Mutating a minibinder against a Ruminococcus DUF4365 protein

The target is a DUF4365 domain-containing protein from Ruminococcus.

Target sequence: MASRKSTHVTETRSRTKFAAMIANYRNGDALFREITERDYGIDGLLELFNDGIPTGKFALIQLKGSASTIVPLKTEPFVSVGGVSASNIQYAFQTNIPVIIVYISLKTGSSYYYADMHTIVSEDILETAQNNESGKTTLRIPVGNCALDNIEPLVEIINNYYERRQSN

Starting binder sequence: SNPYLVYARRILEQIKESIQNGESDEIIDKLVDMYFSLLPYISFEDRKEILKELEEFLEEEAKK

Structure prediction before any mutation:
């Protein structure tokens, strides 16, 4: 059976791999600040810069890790990520900045799946999570939302979010 | 010369030692949280270096 040390090592590995990807983005054009209170299932705040100048663009990050290879569903072009709380889903509906879920495999290097929560949640999914005994549910992330060792897709989600707000 | 970097490196060594000695999850969690809280005050080059060091240590520990 895995020891207390082994389980804790796995959790810290996910945080470290994500922080490392952020630190490697260009010449310091991304900064991640963990939120120690972890309200609403949010692990931290990602801030974007352009050549060291703040852009005013942010995202809230929910980080999930897997010690195994993340395997797509056989019949649908999605991966499943469990343990997403109703409060996290509801918070994504309420906030005016992007909320991004990041699902990292610790076994296959720094590969990860990602999604803007607004694109993968619905009122039906929220209701399911609220009615579940655990208060949690499973989300589906498109298999095409996959990246390795870089955060460009996350940056793109953030930029697109703020562009849509400006056009409205 | 950056005191946040000096502290982060010291805490990194404490994390390693605590994991190897089987210290409680509470102690290790506090050290890890403190380590990550210092990162925003350190240059991105130094952040990359000390995060890689922690990543490599944890990968080695996961094999045991």

Every structure and binding outcome here comes from computer prediction, and none is measured.

Trial 1. Q: What consequence does Leu58Phe have for binding? A: Essentially none is predicted. In the binder's third helix, the ring lies against the target's Thr12 and Arg13, just as leucine does. Binder residues 25, 28 and 29 gain contacts with the target's Arg4 or Lys5, while binder Ala62 loses touch with Arg13. The extra bulk seems tolerated but unrewarded, and Leu58 stays.

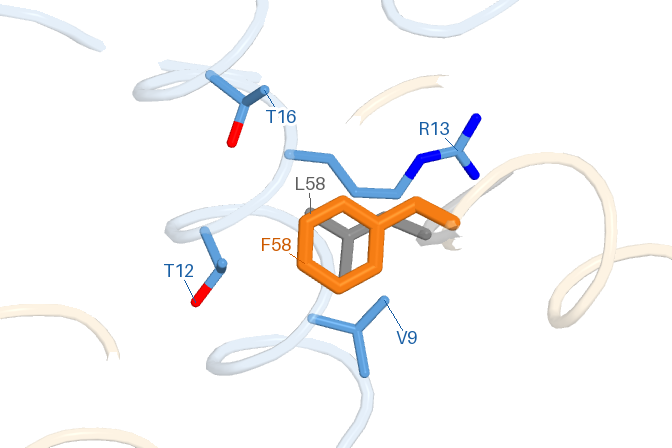
Leu58Phe beside Thr12 and Arg13, with the old side chain gray, the new one orange and target residues blue. These views use one predicted model apiece and draw its polar contacts as dashes; the text follows the consensus of the predictions, so the two can differ.

Trial 2. Q: Before I order Asp29Ser, does it hurt binding? A: No, it is predicted to be about neutral. Serine, in the second helix, still touches the target's His8. It gives up the hydrogen bond to that histidine but also removes a negative charge near the target's Glu11, and the effects may cancel. Asp29 stays.

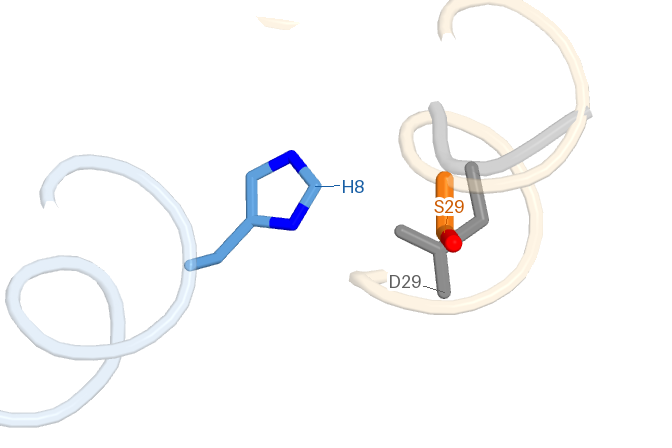
Asp29Ser with the target's His8.

Trial 3. Q: Does Phe44Glu bind better or worse than the best design so far? A: Far worse, by prediction. This third-helix phenylalanine rests on the target's loop at Asn27 and Gly28, and with glutamate no reliable complex emerges. A negative charge may be poorly accommodated against this loop. The mutation is dropped.

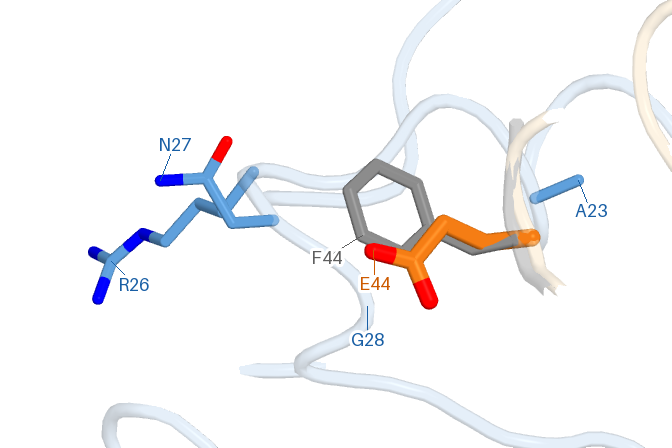
Phe44Glu near the target's Ala23, Arg26, Asn27 and Gly28.

Trial 4. Q: Would Asp25Asn help or hurt the interaction? A: Neither, in the model. This second-helix residue trades contact with the target's Arg4 for contact with His8, one helical turn along. Its charge appears dispensable in this design, but removing it brings no advantage, so Asp25 remains.

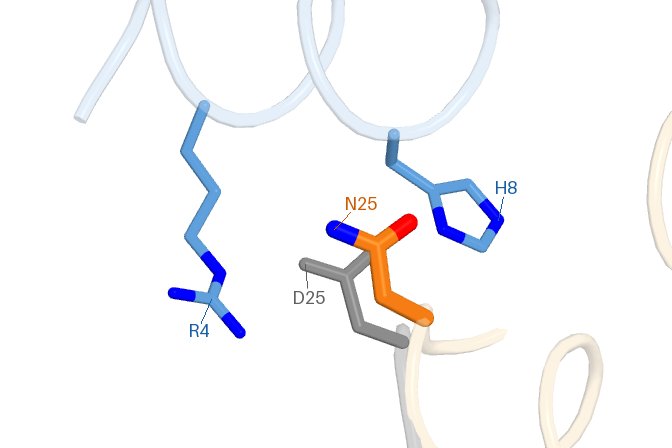
Asp25Asn with the target's Arg4 and His8.

Trial 5. Q: Is Leu51Lys a gain, a loss or neutral for binding? A: A large predicted loss. Leucine in the third helix covers the target's Ala19 and Ala20, and the lysine variant cannot be placed with confidence. Two methyl side chains offer nothing to balance a positive charge, which probably explains the loss. Leu51 stays.

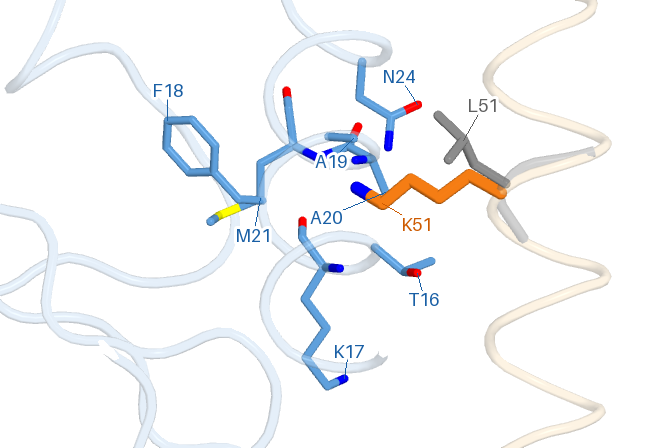
Leu51Lys laid onto the earlier design's pose, near the target's Lys17, Ala19 and Ala20.

Trial 6. Q: How does Val32Asp/Phe36Lys/Phe44Tyr/Arg47Met rate? A: Very harmful, the prediction says, with no dependable binding arrangement. In the second helix, Val32 normally meets the target's Thr12, and Phe36 lies among its Arg15, Thr16, Ala19 and Glu34. Charging both could spoil that packing. However, position 44 at the target's loop and Arg47, which only grazes the target, change too, so no single mutation can be blamed. None is kept.

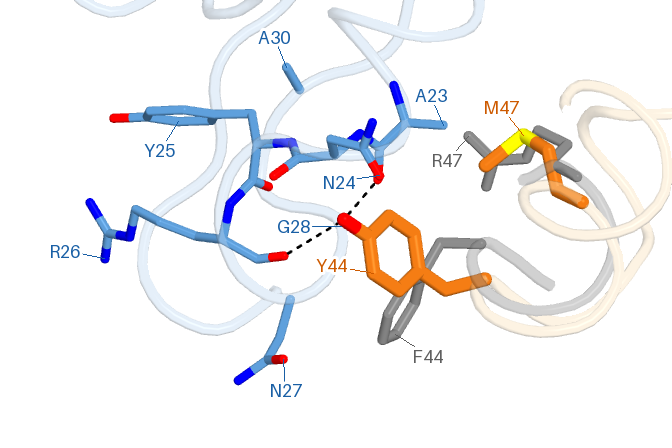
Phe44Tyr and Arg47Met near the target's Ala23, Asn27, Gly28 and Ala30.

Trial 7. Q: What does Asp33Asn/Phe44Leu/Leu51Phe/Ala62Arg do to binding? A: Predicted binding becomes much weaker, and the binder's placement is uncertain. Asn33 lacks the charge that pairs with the target's Arg15 and Arg38, Phe51 may crowd its alanines, and Arg62 brings a positive charge toward its Arg13. Leu44 also alters the loop contact. Any of these could contribute, and all are discarded.

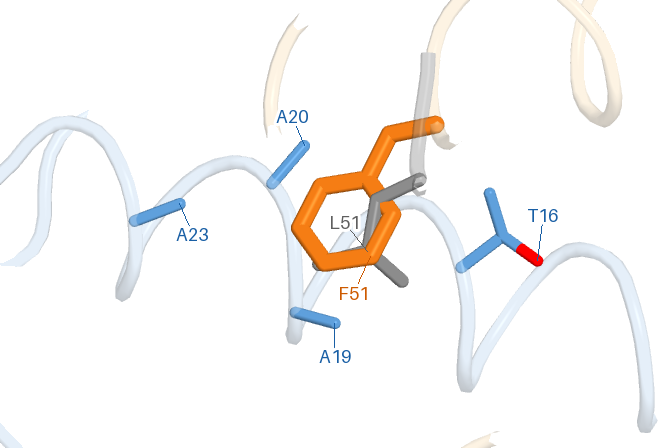
Leu51Phe beside the target's Thr16, Ala19, Ala20 and Ala23.

Trial 8. Q: Before Glu55Arg goes on the order sheet, does it hurt? A: Yes, predicted binding suffers greatly. This third-helix glutamate lies against the target's Lys17 and forms a salt bridge with it, whereas the arginine variant yields no convincing complex. Reversing the charge presumably turns attraction into repulsion. Glu55 stays.

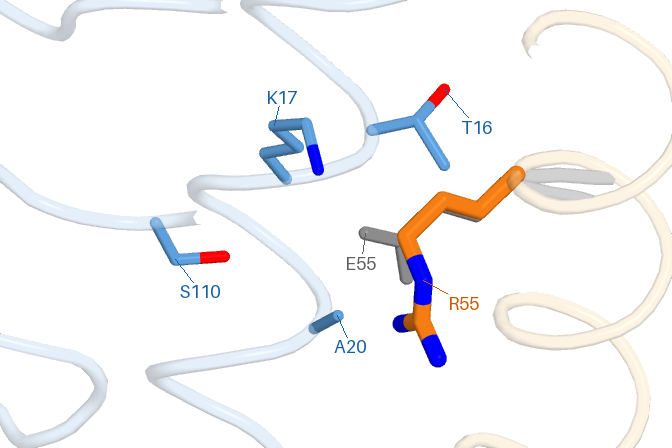
Glu55Arg laid onto the earlier design's pose, near the target's Thr16, Lys17 and Ala20.

Trial 9. Q: Does Glu59Asp leave binding better or worse? A: Better, as modelled. Glutamate, late in the third helix, pairs with the target's Lys17 alone, while aspartate forms salt bridges with both Arg13 and Lys17. The shorter side chain seems to hold its charge where both can share it. This becomes the best design so far.

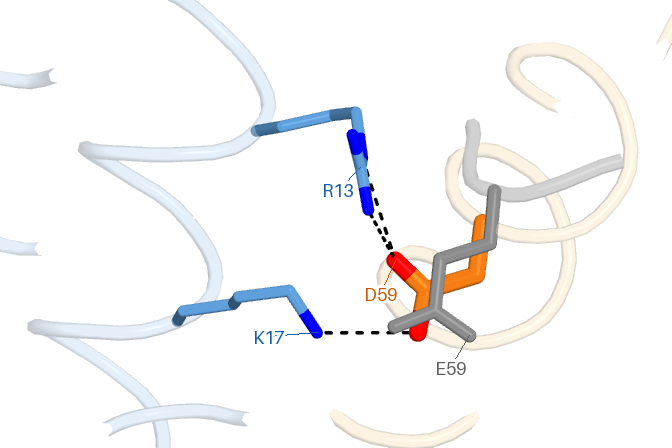
Glu59Asp with the target's Arg13 and Lys17.

Trial 10. Q: Would Glu13Gln/Gln20Arg/Phe44Glu/Asp59Ile help or hurt? A: They are predicted to hurt badly, leaving no trustworthy complex. Binder positions 13 and 20, in the first helix, have no stable target contacts. The likelier causes are Glu44, already damaging alone, and Ile59, which cannot form salt bridges with the target's Arg13 and Lys17. The set is dropped.

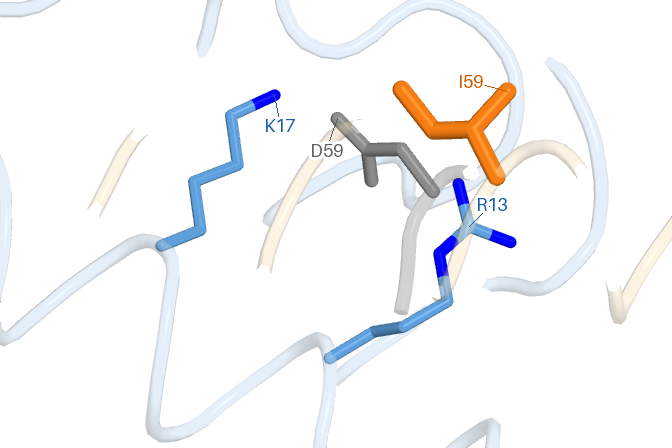
Asp59Ile with the target's Arg13 and Lys17.

Trial 11. Q: Is Phe44Asn a gain, a loss or neutral? A: A predicted gain. Asparagine gives up the ring's contact with the target's Asn27, stays against Gly28 and adds a hydrogen bond to the backbone of Ala23. Binder Asp33 also picks up contact with the target's Thr36. Unlike glutamate, this small neutral amide can donate a hydrogen bond, which may explain their opposite outcomes. Asn44 joins Asp59 in the best design so far.

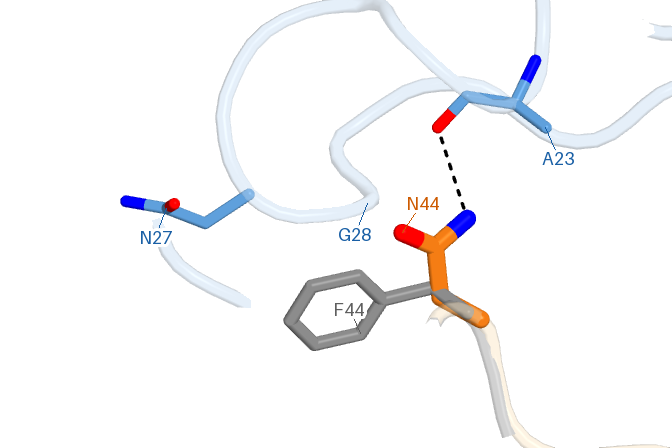
Phe44Asn with the target's Ala23, Asn27 and Gly28.

Trial 12. Q: How does Tyr7Gln/Arg9Met/Met34Gln/Ile50Val rate? A: Beneficial, by prediction. These positions are spread over all three binder helices, and none touches the target consistently before or after. Binder Arg47 now settles against the target's Ala23. A subtle shift in the helices is possible, but the contacts do not really explain the gain or single out a mutation. All four are carried forward.

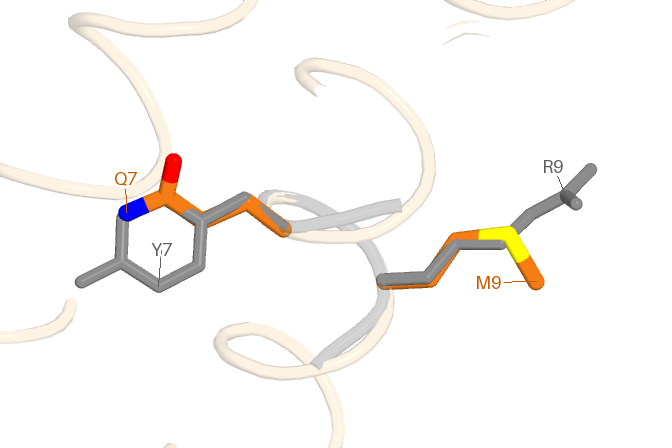
Tyr7Gln and Arg9Met, with no target residue close enough to be drawn.

Trial 13. Q: What consequence does Asp33Tyr have? A: Predicted binding becomes weaker. Tyrosine in the second helix touches the target's Thr36 but forfeits the salt bridge to Arg15. A bridge that binder Asp25 makes with the target's Arg4 in the best design so far also disappears. These pairings apparently outweigh any relief from removing a negative charge near the target's Glu34. Asp33 stays.

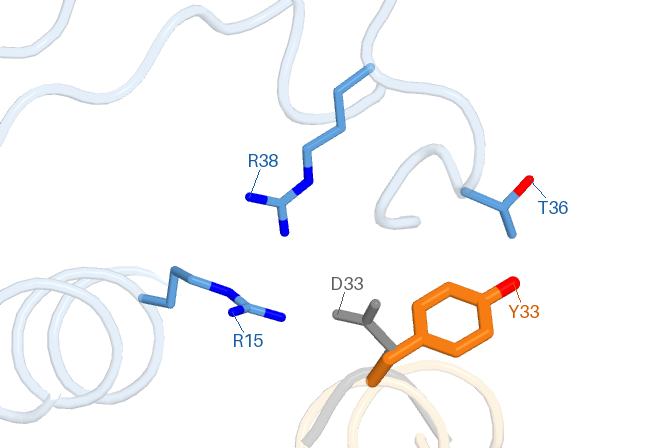
Asp33Tyr with the target's Arg15, Thr36 and Arg38.

Trial 14. Q: Before I order Asp25Glu/Phe36Met/Leu51Met/Asp59Asn, does it hurt binding? A: Yes, severely in the prediction, which finds no reliable fit. Flexible methionines replace the side chains covering the target's Ala19, Asn59 loses the charge facing its Arg13 and Lys17, and Glu25 lengthens the partner of its Arg4. Even conservative swaps may add up, though their shares cannot be separated. None is kept.

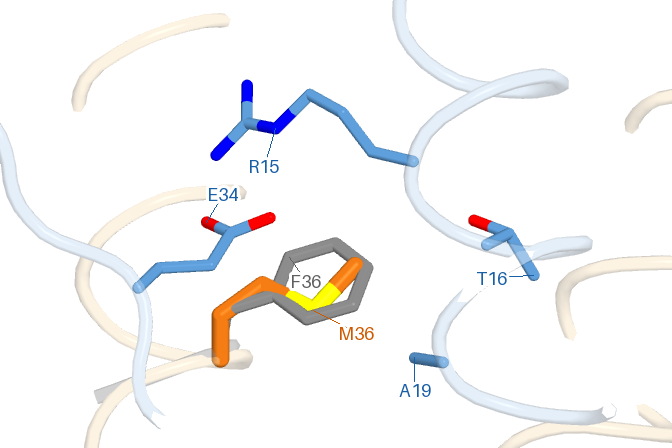
Phe36Met among the target's Arg15, Thr16, Ala19 and Glu34.

Trial 15. Q: Does Ile28Thr bind better or worse than the best design so far? A: Neither; predicted binding is about equal. Isoleucine in the second helix leans on the target's His8, while the smaller threonine makes no lasting contact. That touch seems to contribute little. Ile28 remains.

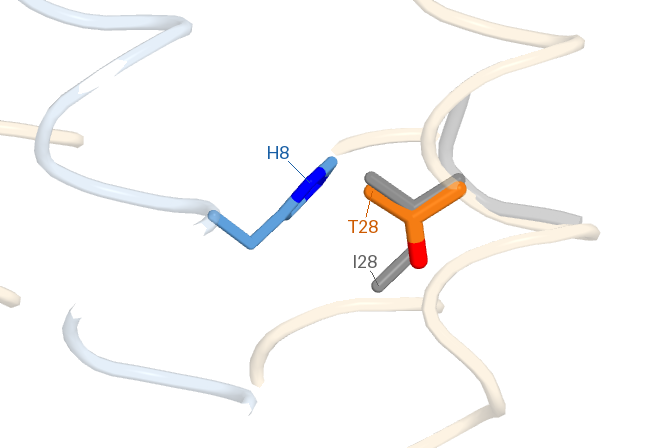
Ile28Thr with the target's His8.

Trial 16. Q: Would Asp25Asn/Asp29Leu/Asn44Arg/Glu55Asp help or hurt? A: Hurt, by a wide predicted margin. Asn25 exchanges the salt bridge to the target's Arg4 for a hydrogen bond to His8, a bond that Leu29 loses. Arg44 lies on the target's Asn27 and Gly28 without the backbone bond to Ala23, while Asp55 still pairs with Lys17. Binder Arg47, Lys48 and Leu51 lose contact with Ala23, Asn24 and Ala20, respectively. The third helix may sit less snugly, though no mutation is isolated as the cause. The set is dropped.

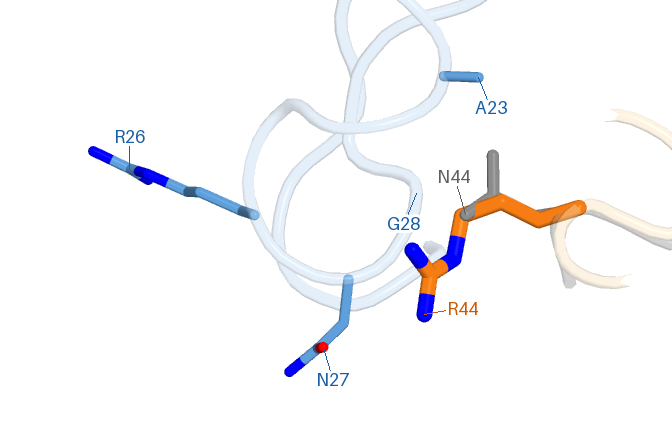
Asn44Arg near the target's Ala23, Arg26, Asn27 and Gly28.

Trial 17. Q: Is Tyr35Ala a gain, a loss or neutral? A: Neutral, as computed. Neither side chain at this second-helix position engages the target steadily. Binder Asp25 loses its salt bridge to the target's Arg4 at no evident cost, suggesting that this pairing is minor. Tyr35 stays.

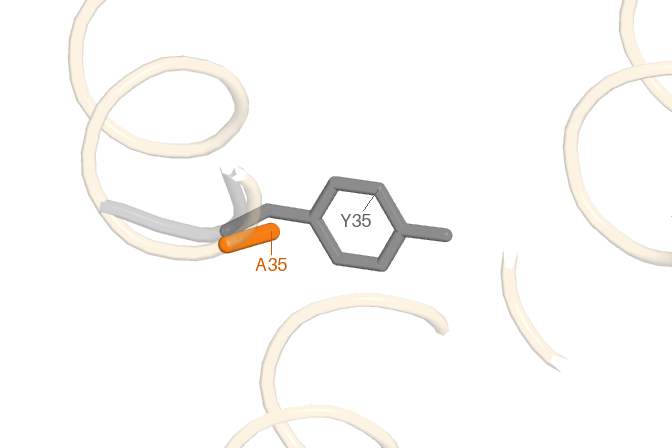
Tyr35Ala, with no target residue near enough to be drawn.

Trial 18. Q: How does Ile28Leu/Pro40Tyr/Leu54Gln/Glu55Asp rate? A: Very harmful, by prediction, with no credible binding arrangement. Tyrosine may be too bulky where Pro40 meets the target's strand at Leu31 and Arg33, and glutamine makes the contact with its Thr16 polar. The residues facing its His8 and Lys17 change as well, so the cause remains open. All are discarded.

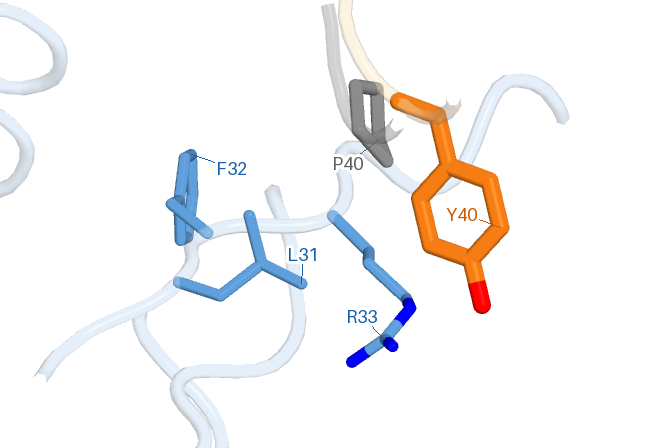
Pro40Tyr laid onto the earlier design's pose, beside the target's Leu31, Phe32 and Arg33.

Trial 19. Q: What does Phe36Tyr do to binding? A: Predicted binding becomes much weaker. The second-helix ring still touches the target's Arg15 and Glu34, and it gains hydrogen bonding to Thr16, including its backbone. However, it no longer packs against Thr16 or Ala19. Accommodating the hydroxyl probably displaces the ring, at a cost that hydrogen bonding does not repay. Phe36 stays.

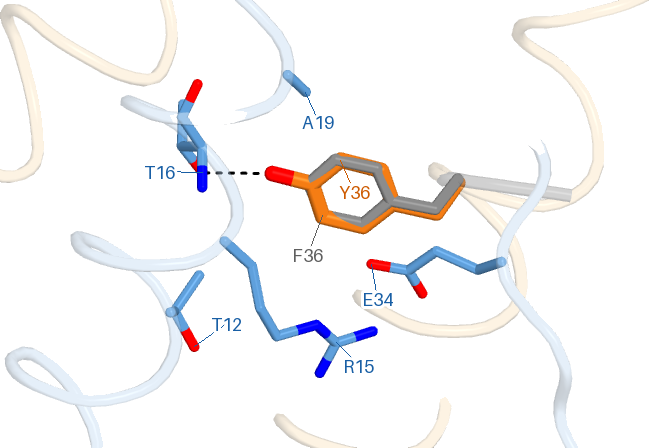
Phe36Tyr among the target's Arg15, Thr16, Ala19 and Glu34.

The best design overall comes from trial 12 and carries Tyr7Gln/Arg9Met/Met34Gln/Phe44Asn/Ile50Val/Glu59Asp. It is predicted to bind far better than the starting design, with a confidently modelled interface.

Final binder sequence: SNPYLVQAMRILEQIKESIQNGESDEIIDKLVDQYFSLLPYISNEDRKEVLKELEEFLDEEAKK

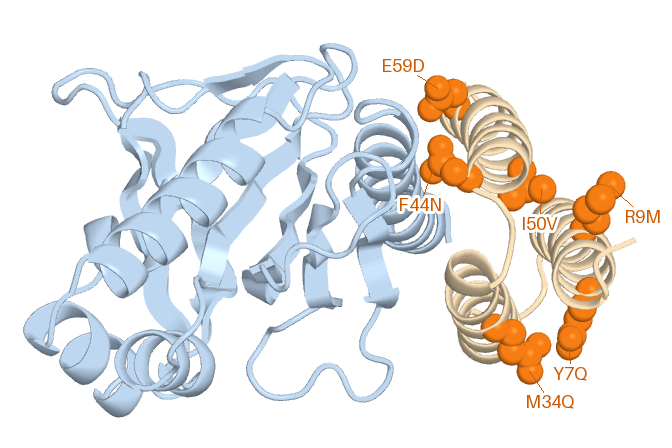
The final complex, with the target pale blue, the binder pale orange and side chains that differ from the start as orange spheres.

The predictions favor a binder whose second and third helices combine nonpolar packing with well-placed acids. Binder Phe36 and Leu51 cover the target's Ala19 and its neighbors. Val32, Pro40, Leu54 and Leu58 extend that packing, although the first three are never tested alone. Acidic side chains suit the target's basic residues: Asp33 for Arg15, Glu55 for Lys17, and Asp59 for both Arg13 and Lys17. At binder position 44, a small neutral amide that bonds to the target's Ala23 backbone is preferred. Binder positions 25, 28 and 29 are more forgiving when changed singly.

The predictions argue against lysine at binder position 51, arginine at 55, glutamate at 44 and tyrosine at 33 or 36. Above all, they favor preserving the central nonpolar fit and the surrounding charge pairs, even where a replacement offers new hydrogen bonds.